# Nanobody mutations against a gamma-butyrobetaine hydroxylase-like domain

The target is a bacterial protein containing a gamma-butyrobetaine hydroxylase-like N-terminal domain. The site spans short helices and neighboring loops, including a cysteine-rich stretch.

Target sequence: MRLEPTNIQQIGDELAIAWNDGTESFFKLEMLRRTCPCAACGGEPDVLGNVSSRQRGITYTDKSFQLVGFDLVGGYALQPRWEDGHSSGIYSFTYLRRLAQAAD

Starting nanobody (VHH): QVQLVETGGGLVQAGGSLRLSCAASGNISSINEEGWFRQAPGKQRELVAAIIRGKYKYYADSVKGRFTISRDNTKGSVYLQMNSLKPEDTAVYYCAARSHHHYDDEFDYWGRGTQVTVSS

Predicted complex (target, then binder):
Amino acid sequence: MRLEPTNIQQIGDELAIAWNDGTESFFKLEMLRRTCPCAACGGEPDVLGNVSSRQRGITYTDKSFQLVGFDLVGGYALQPRWEDGHSSGIYSFTYLRRLAQAAD
Amino acid sequence: QVQLVETGGGLVQAGGSLRLSCAASGNISSINEEGWFRQAPGKQRELVAAIIRGKYKYYADSVKGRFTISRDNTKGSVYLQMNSLKPEDTAVYYCAARSHHHYDDEFDYWGRGTQVTVSS
């Protein structure tokens, strides 16, 4: 069975996703933003492995960590829309599952 | 272009340990995630452990608590410490990496693999 969400909602500063295997994942919005996989948020890994330093040249504001909404893409990914106008990140559901387990 | 080379495989008795290393070279600046996959004969390749942005670590349930992924963020080298090895861990282990800006969850770069054999 292909991994798919059955429900997605924001609860405070977290995004909650219920999955079709009956489990749930919770993502801090700041962590989601700082792990955005798009090319604009990408770049050279910093020498210290710091996520914020890895995105040198990107200025975050409070709006960078607040959602306007999100879209589902092709049955395999989530595309968040952030209040700072950023929306180019496409997070596959399996990427999200790895992020959620890593945050435990 | 990124090239990945695994080392550290071999034969070990059950309960033993091995440390796999993955050296990365080439244009490594845009790598978002590195992982270790394994494939046993007659089985599909499976993700064993992954590290996102050098920080967020994932483990398959079958190895959690026994395997540790780590990254030397200066060199971009990735390691898999495998402890308490079981015969079921016998497989070819592949280092893999993915860059930013992909729409799917496929890893872009793969090593040739290194054999790990765990005898009882």
């Amino acid at each position: 069975m292909r991994l798919e969400p059955t429900n997605i909602q924001q609860i405070g500063d977290e995004l909650a996703i219920a999955w079709n295997d009956g489990t749930e994942s919770f993502f801090k919005l700041e962590m989601l933003r700082r792990t955005c996989p798009c090319a604009a948020c990408g770049g050279e890994p910093d020498v210290l492995g710091n996520v914020s330093s890895r995105q040198r040249g990107i200025t975050y504001t409070d709006k960078s960590f607040q959602l306007v909404g999100f879209d589902l893409v092709g049955g395999y990914a989530l595309q968040p829309r952030w209040e700072d106008g950023h929306s180019s990140g496409i997070y596959s559901f399996t990427y999200l599952r790895r992020l959620a387990q890593a945050a435990d | 272009q990124v090239q990945l080379v695994e080392t550290g495989g071999g034969l070990v008795q059950a309960g033993g340990s091995l440390r796999l290393s993955c050296a990365a070279s080439g244009n490594i600046s845009s790598i978002n995630e590195e992982g270790w996959f394994r494939q046993a004969p007659g089985k599909q390749r499976e993700l064993v452990a992954a590290i996102i942005r050098g920080k967020y670590k994932y483990y398959a349930d079958s190895v959690k608590g026994r395997f540790t992924i780590s990254r030397d963020n200066t060199k971009g080298s990735v390691y898999l410490q495998m402890n308490s090895l079981k015969p079921e861990d016998t497989a070819v282990y592949y280092c893999a990496a993915r860059s930013h800006h992909h729409y799917d969850d496929e890893f872009d770069y793969w090593g040739r693999g290194t054999q790990v054999t765990v005898s009882s």

Numbering is sequential along each chain, not by an antibody scheme. All structures and binding changes are computed, not measured in the lab. Mutations are always in the binder, and each variant is compared with the parent sequence, the best design so far.

## H101W

In CDR3, H101 makes a backbone-to-backbone hydrogen bond with target P37 and rests against A39. The mutation is predicted to make little difference to binding. The pose shifts, leaving W101 only grazing target P37 and binder H100 detached from it. These losses do not explain the neutral result.

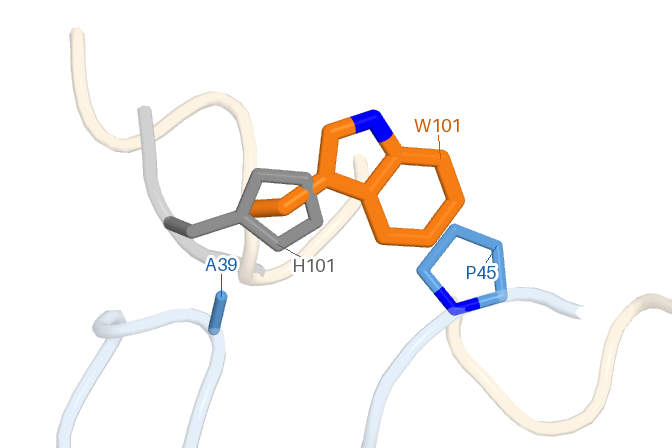
H101W near target A39 and P45, with the old binder laid onto the new pose (old side chain gray, new orange, target residues blue). In every panel, a dashed line is a polar contact in that particular model; the text goes by what most predictions agree on, which may be fewer bonds.

## H100Y

CDR3's H100 lies against target P37, C38, A39 and G42 and hydrogen-bonds to the P37 backbone. With H100Y, the binder is expected to bind more tightly, and this becomes the parent sequence. Y100 covers target P37, C38 and G42 and bonds to the G43 backbone, while binder Y59 gains a backbone hydrogen bond to target Q101. A broader aromatic ring probably suits this loop of small residues.

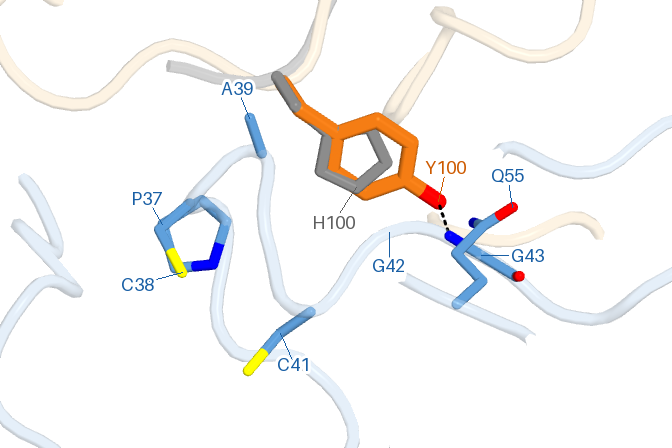
H100Y beside target P37, C38, G42 and G43.

## E33K

E33 in CDR1 forms a salt bridge with target R98. Predicted binding after E33K is sharply reduced. No reliable pose emerges, plausibly because lysine removes the arginine's partner and brings a like charge.

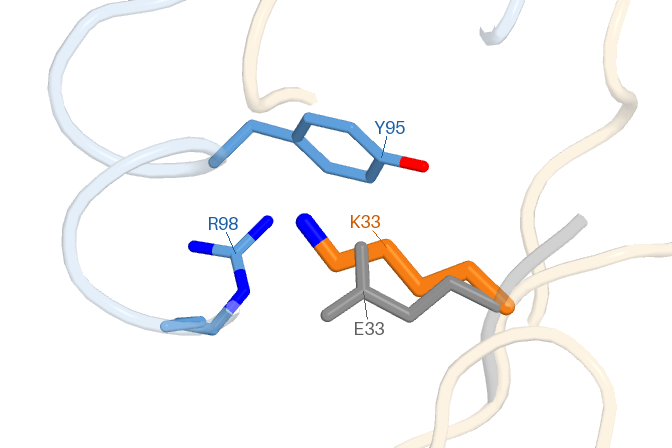
E33K near target Y95 and R98, laid onto the parent's pose.

## D104G

The binder's D104, in CDR3, only brushes target Y76. For this variant, we'd expect binding on par with the parent's. Glycine makes no lasting contact, and the hydrogen bonds from binder Y100 and Y103 to target G43 and Y76 disappear. Neither these bonds nor the aspartate appears essential.

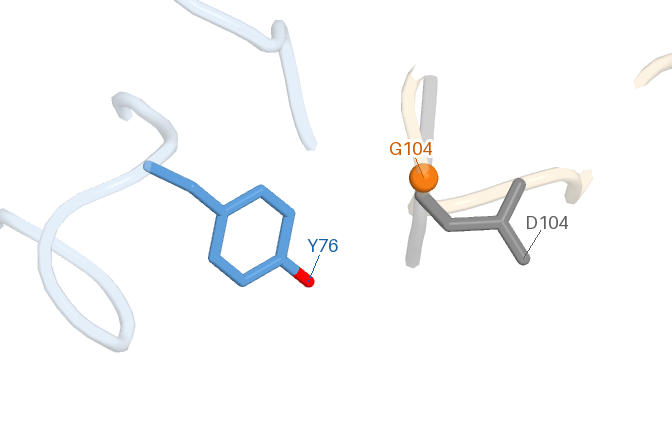
D104G near target Y76.

## Y100R, Y103T and D105I

In CDR3, Y100 covers the target's P37 loop, Y103's backbone bonds to target Y76, and D105 hydrogen-bonds to target S92 and T94. Should the binder carry all three mutations, its predicted affinity falls steeply. In a shifted pose, R100 keeps target P37 and G42, T103 hardly reaches Y76, and I105 has no stable partner. Isoleucine cannot replace aspartate's hydrogen bonds, though the blame may be shared.

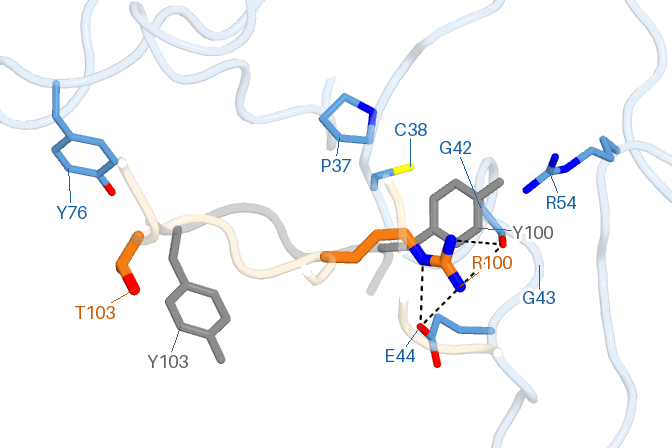
Y100R and Y103T with target P37, G42 and Y76.

## Y56D

Y56 in CDR2 sits against target M31, T35, L99 and A102. In the model, Y56D strongly disfavors complex formation. No dependable pose is found. A short, charged side chain is likely a poor substitute for a ring on this mostly nonpolar patch.

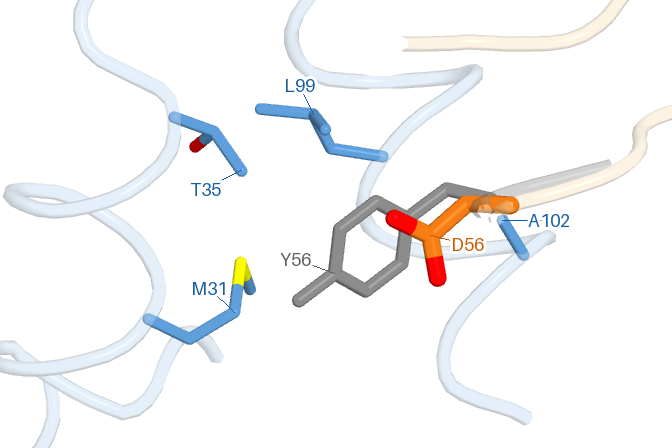
Y56D with target M31, T35, L99 and A102.

## Y100R

Y100 contacts target P37, C38, G42 and the G43 backbone. On its own, Y100R is predicted to make the nanobody bind worse. Arginine still lies along the loop, but binder Y56 loses target A102 and binder Y59 loses target Q101. A flexible, charged chain may seat less well than a ring. The drop is smaller than with Y103T and D105I added, suggesting that one or both also cost something.

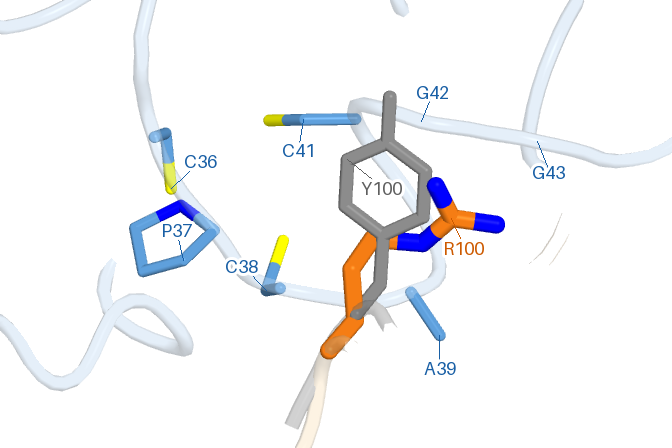
Y100R along target P37, C38, A39 and G42.

## Y56R, Y100K and D105S

Y56 covers the target's M31 patch, Y100 its P37 loop, and D105 bonds to its S92 and T94. With these mutations, the binder is expected to bind far less tightly. The model settles on no convincing pose. Replacing both rings with positive charges fits the earlier losses at these positions, but no mutation is isolated here.

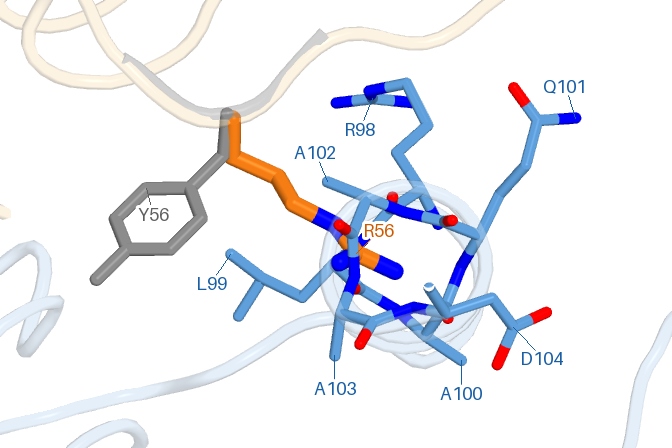
Y56R near target L99 and A102, laid onto the parent's pose.

## Y103W

Y103 hydrogen-bonds through its backbone to target Y76. Computed binding after Y103W is reduced. That bond survives, and binder K57 gains a backbone bond to target A103, but binder Y56, Y59 and Y100 each lose a contact. The bulkier ring may unsettle the wider fit.

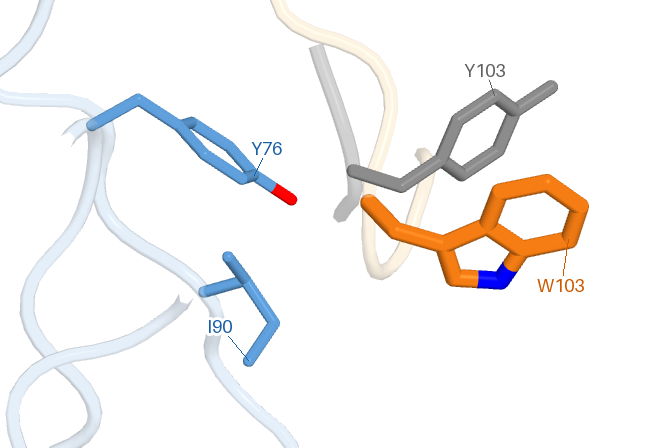
Y103W near target Y76 and I90.

## H101G

H101 holds target P37 through a backbone-to-backbone hydrogen bond. We'd expect this variant to bind more strongly than the parent, which it replaces. Glycine keeps the bond, binder Y100 trades target G43 for C41, and binder Y103 switches its hydrogen bond from target Y76 to the S88 backbone. Since tryptophan brings no gain here, the backbone seems to be what counts, and glycine may let the neighboring tyrosines settle.

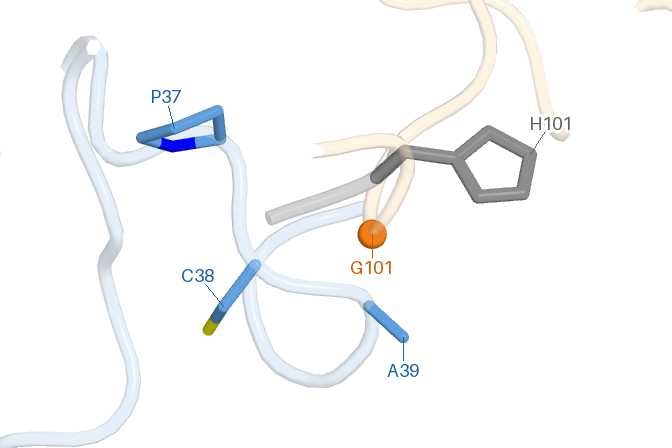
H101G beside target P37, C38 and A39.

## E33I

E33 still pairs with target R98. Should the binder carry E33I, its modelled affinity drops sharply. Again there is no trustworthy pose. Isoleucine is uncharged, so losing the salt bridge appears sufficient even without lysine's repulsion.

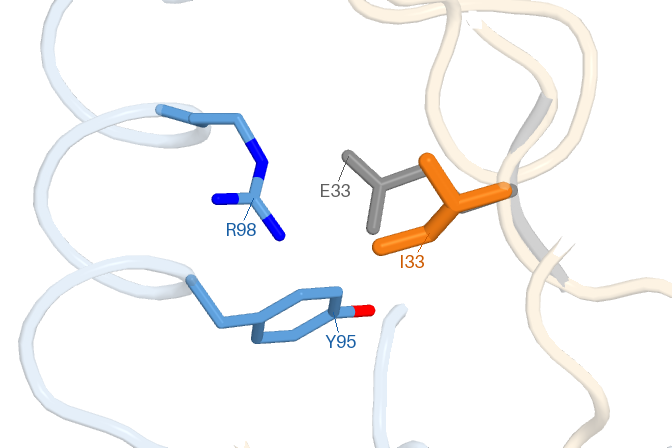
E33I near target Y95 and R98, laid onto the parent's pose.

## N32R, K55E and F107W

N32 in CDR1 hydrogen-bonds to target Y95, K55 in CDR2 has no steady partner, and F107 in CDR3 skims target R98. In the model, the trio leaves complex formation about unaffected. R32 moves onto target P37, while E55 and W107 contribute little. New packing by binder I52 and Y103 may offset binder Y56's loss of target L99 and A102.

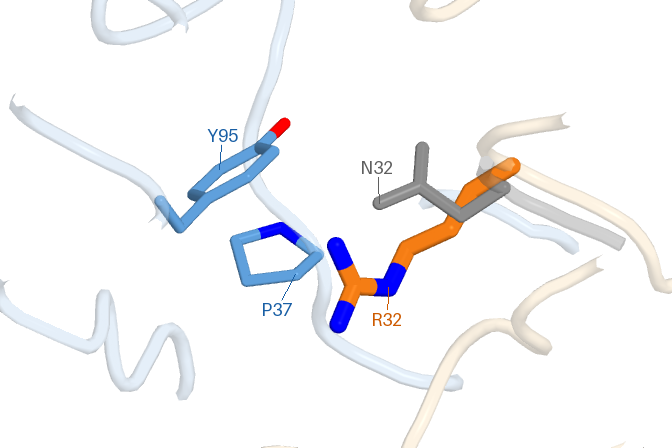
N32R with target P37 and Y95.

## N32R, R53K and F107W

N32 bonds to target Y95 and F107 skims target R98. In CDR2, R53 bonds to the backbone of target R34 and C36 and touches T35. Together, the mutations are predicted to make the nanobody bind better, and all three enter the parent sequence.

R32 rests on target P37, K53 keeps target R34 and T35, and W107 stays marginal. Binder L47, in the framework, now meets target R98, and binder K55 forms a salt bridge with target D104. The previous variant shares N32R and F107W, so the difference could reflect R53K, keeping K55, or both.

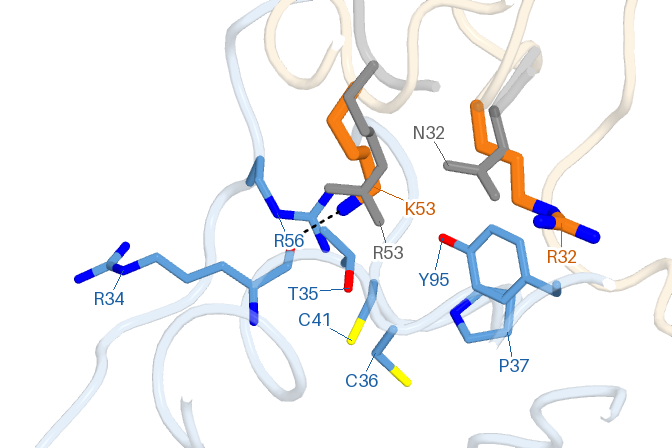
R53K and N32R with target R34, T35, P37 and Y95.

## Y58D, Y100P and Y103N

Y58 in CDR2 lies against target R98 and Q101. Y100 and Y103 share target P37 and C38, with Y103 also reaching S88 and I90. With these mutations, the binder is expected to bind less tightly. The pose shifts and D58 gains a salt bridge to target R98, but P100 retains only target G42 and N103 only I90. The lost aromatic packing probably outweighs the new charge pair.

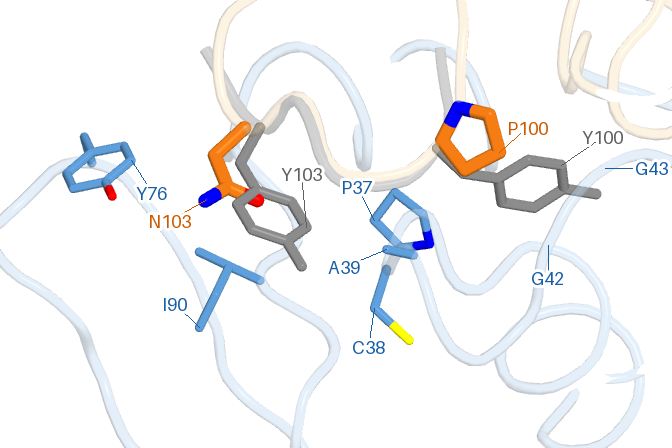
Y100P and Y103N near target P37, C38, G42 and I90.

## R32V, E33D and K57I

R32 touches target P37, E33 pairs with target R98, and K57 in CDR2 bonds backbone-to-backbone with target A103. Predicted binding after these mutations is greatly reduced. I57 preserves the backbone bond, but V32 and D33 have no lasting contacts. Aspartate may be too short to reach the arginine, consistent with the other mutations at 33, though its effect is not isolated.

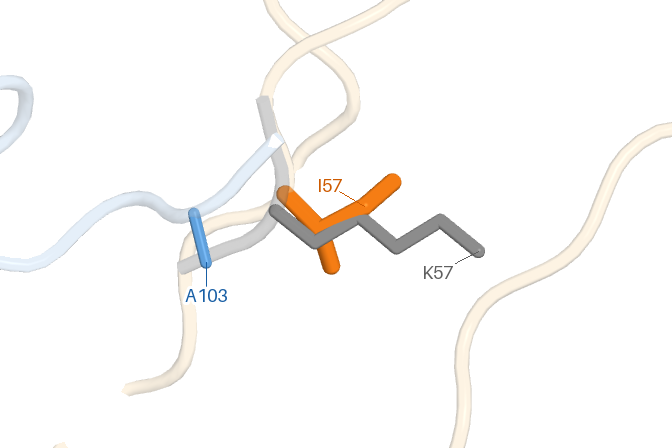
K57I beside target A103.

## R32G, Y103T and W107D

R32 rests on target P37, Y103 spans target P37, C38, S88 and I90, and W107 grazes target R98. For this variant, we'd expect much weaker binding than the parent's. The pose shifts, G32 and D107 make no stable contact, and T103 keeps only target I90. Shrinking three large side chains likely removes too much packing.

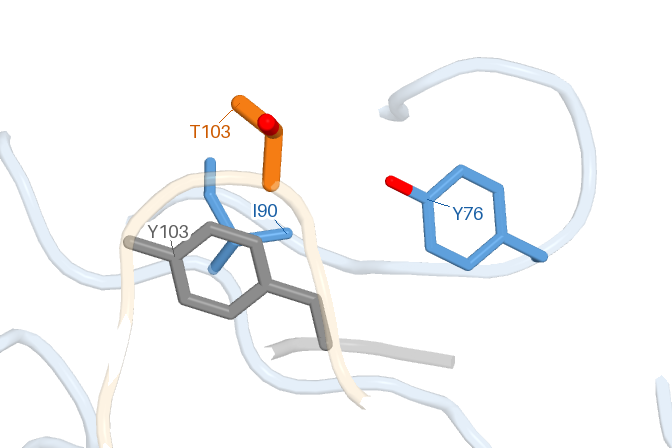
Y103T near target Y76 and I90, with the old binder laid onto the new pose.

## What the target wants from a binder

The best design carries N32R, R53K, H100Y, H101G and F107W. It is predicted to bind far better than the starting nanobody, with a confidently modelled interface.

Final sequence: QVQLVETGGGLVQAGGSLRLSCAASGNISSIREEGWFRQAPGKQRELVAAIIKGKYKYYADSVKGRFTISRDNTKGSVYLQMNSLKPEDTAVYYCAARSYGHYDDEWDYWGRGTQVTVSS

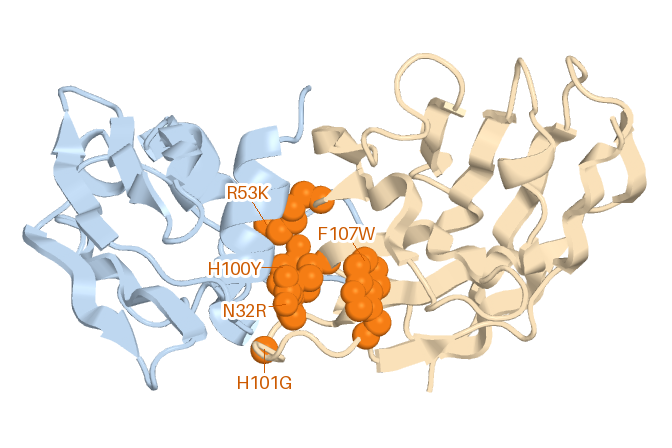
The final complex, with the target pale blue, the binder pale orange and side chains that differ from the start as orange spheres.

The predictions favor glutamate at binder position 33, opposite target R98, and tyrosine at 56, against the patch around target M31 and T35. In CDR3, they favor tyrosines at 100 and 103 over target P37 and C38, with glycine at 101 bonding through its backbone.

On less direct evidence, they support keeping binder D105 for target S92 and T94, and binder K55 for target D104. R32, K53 and W107 are favored only as a set.

They argue against removing or shortening the acid at 33, putting charges at 56 or 100, enlarging 103 to tryptophan, and shrinking several packing residues at once.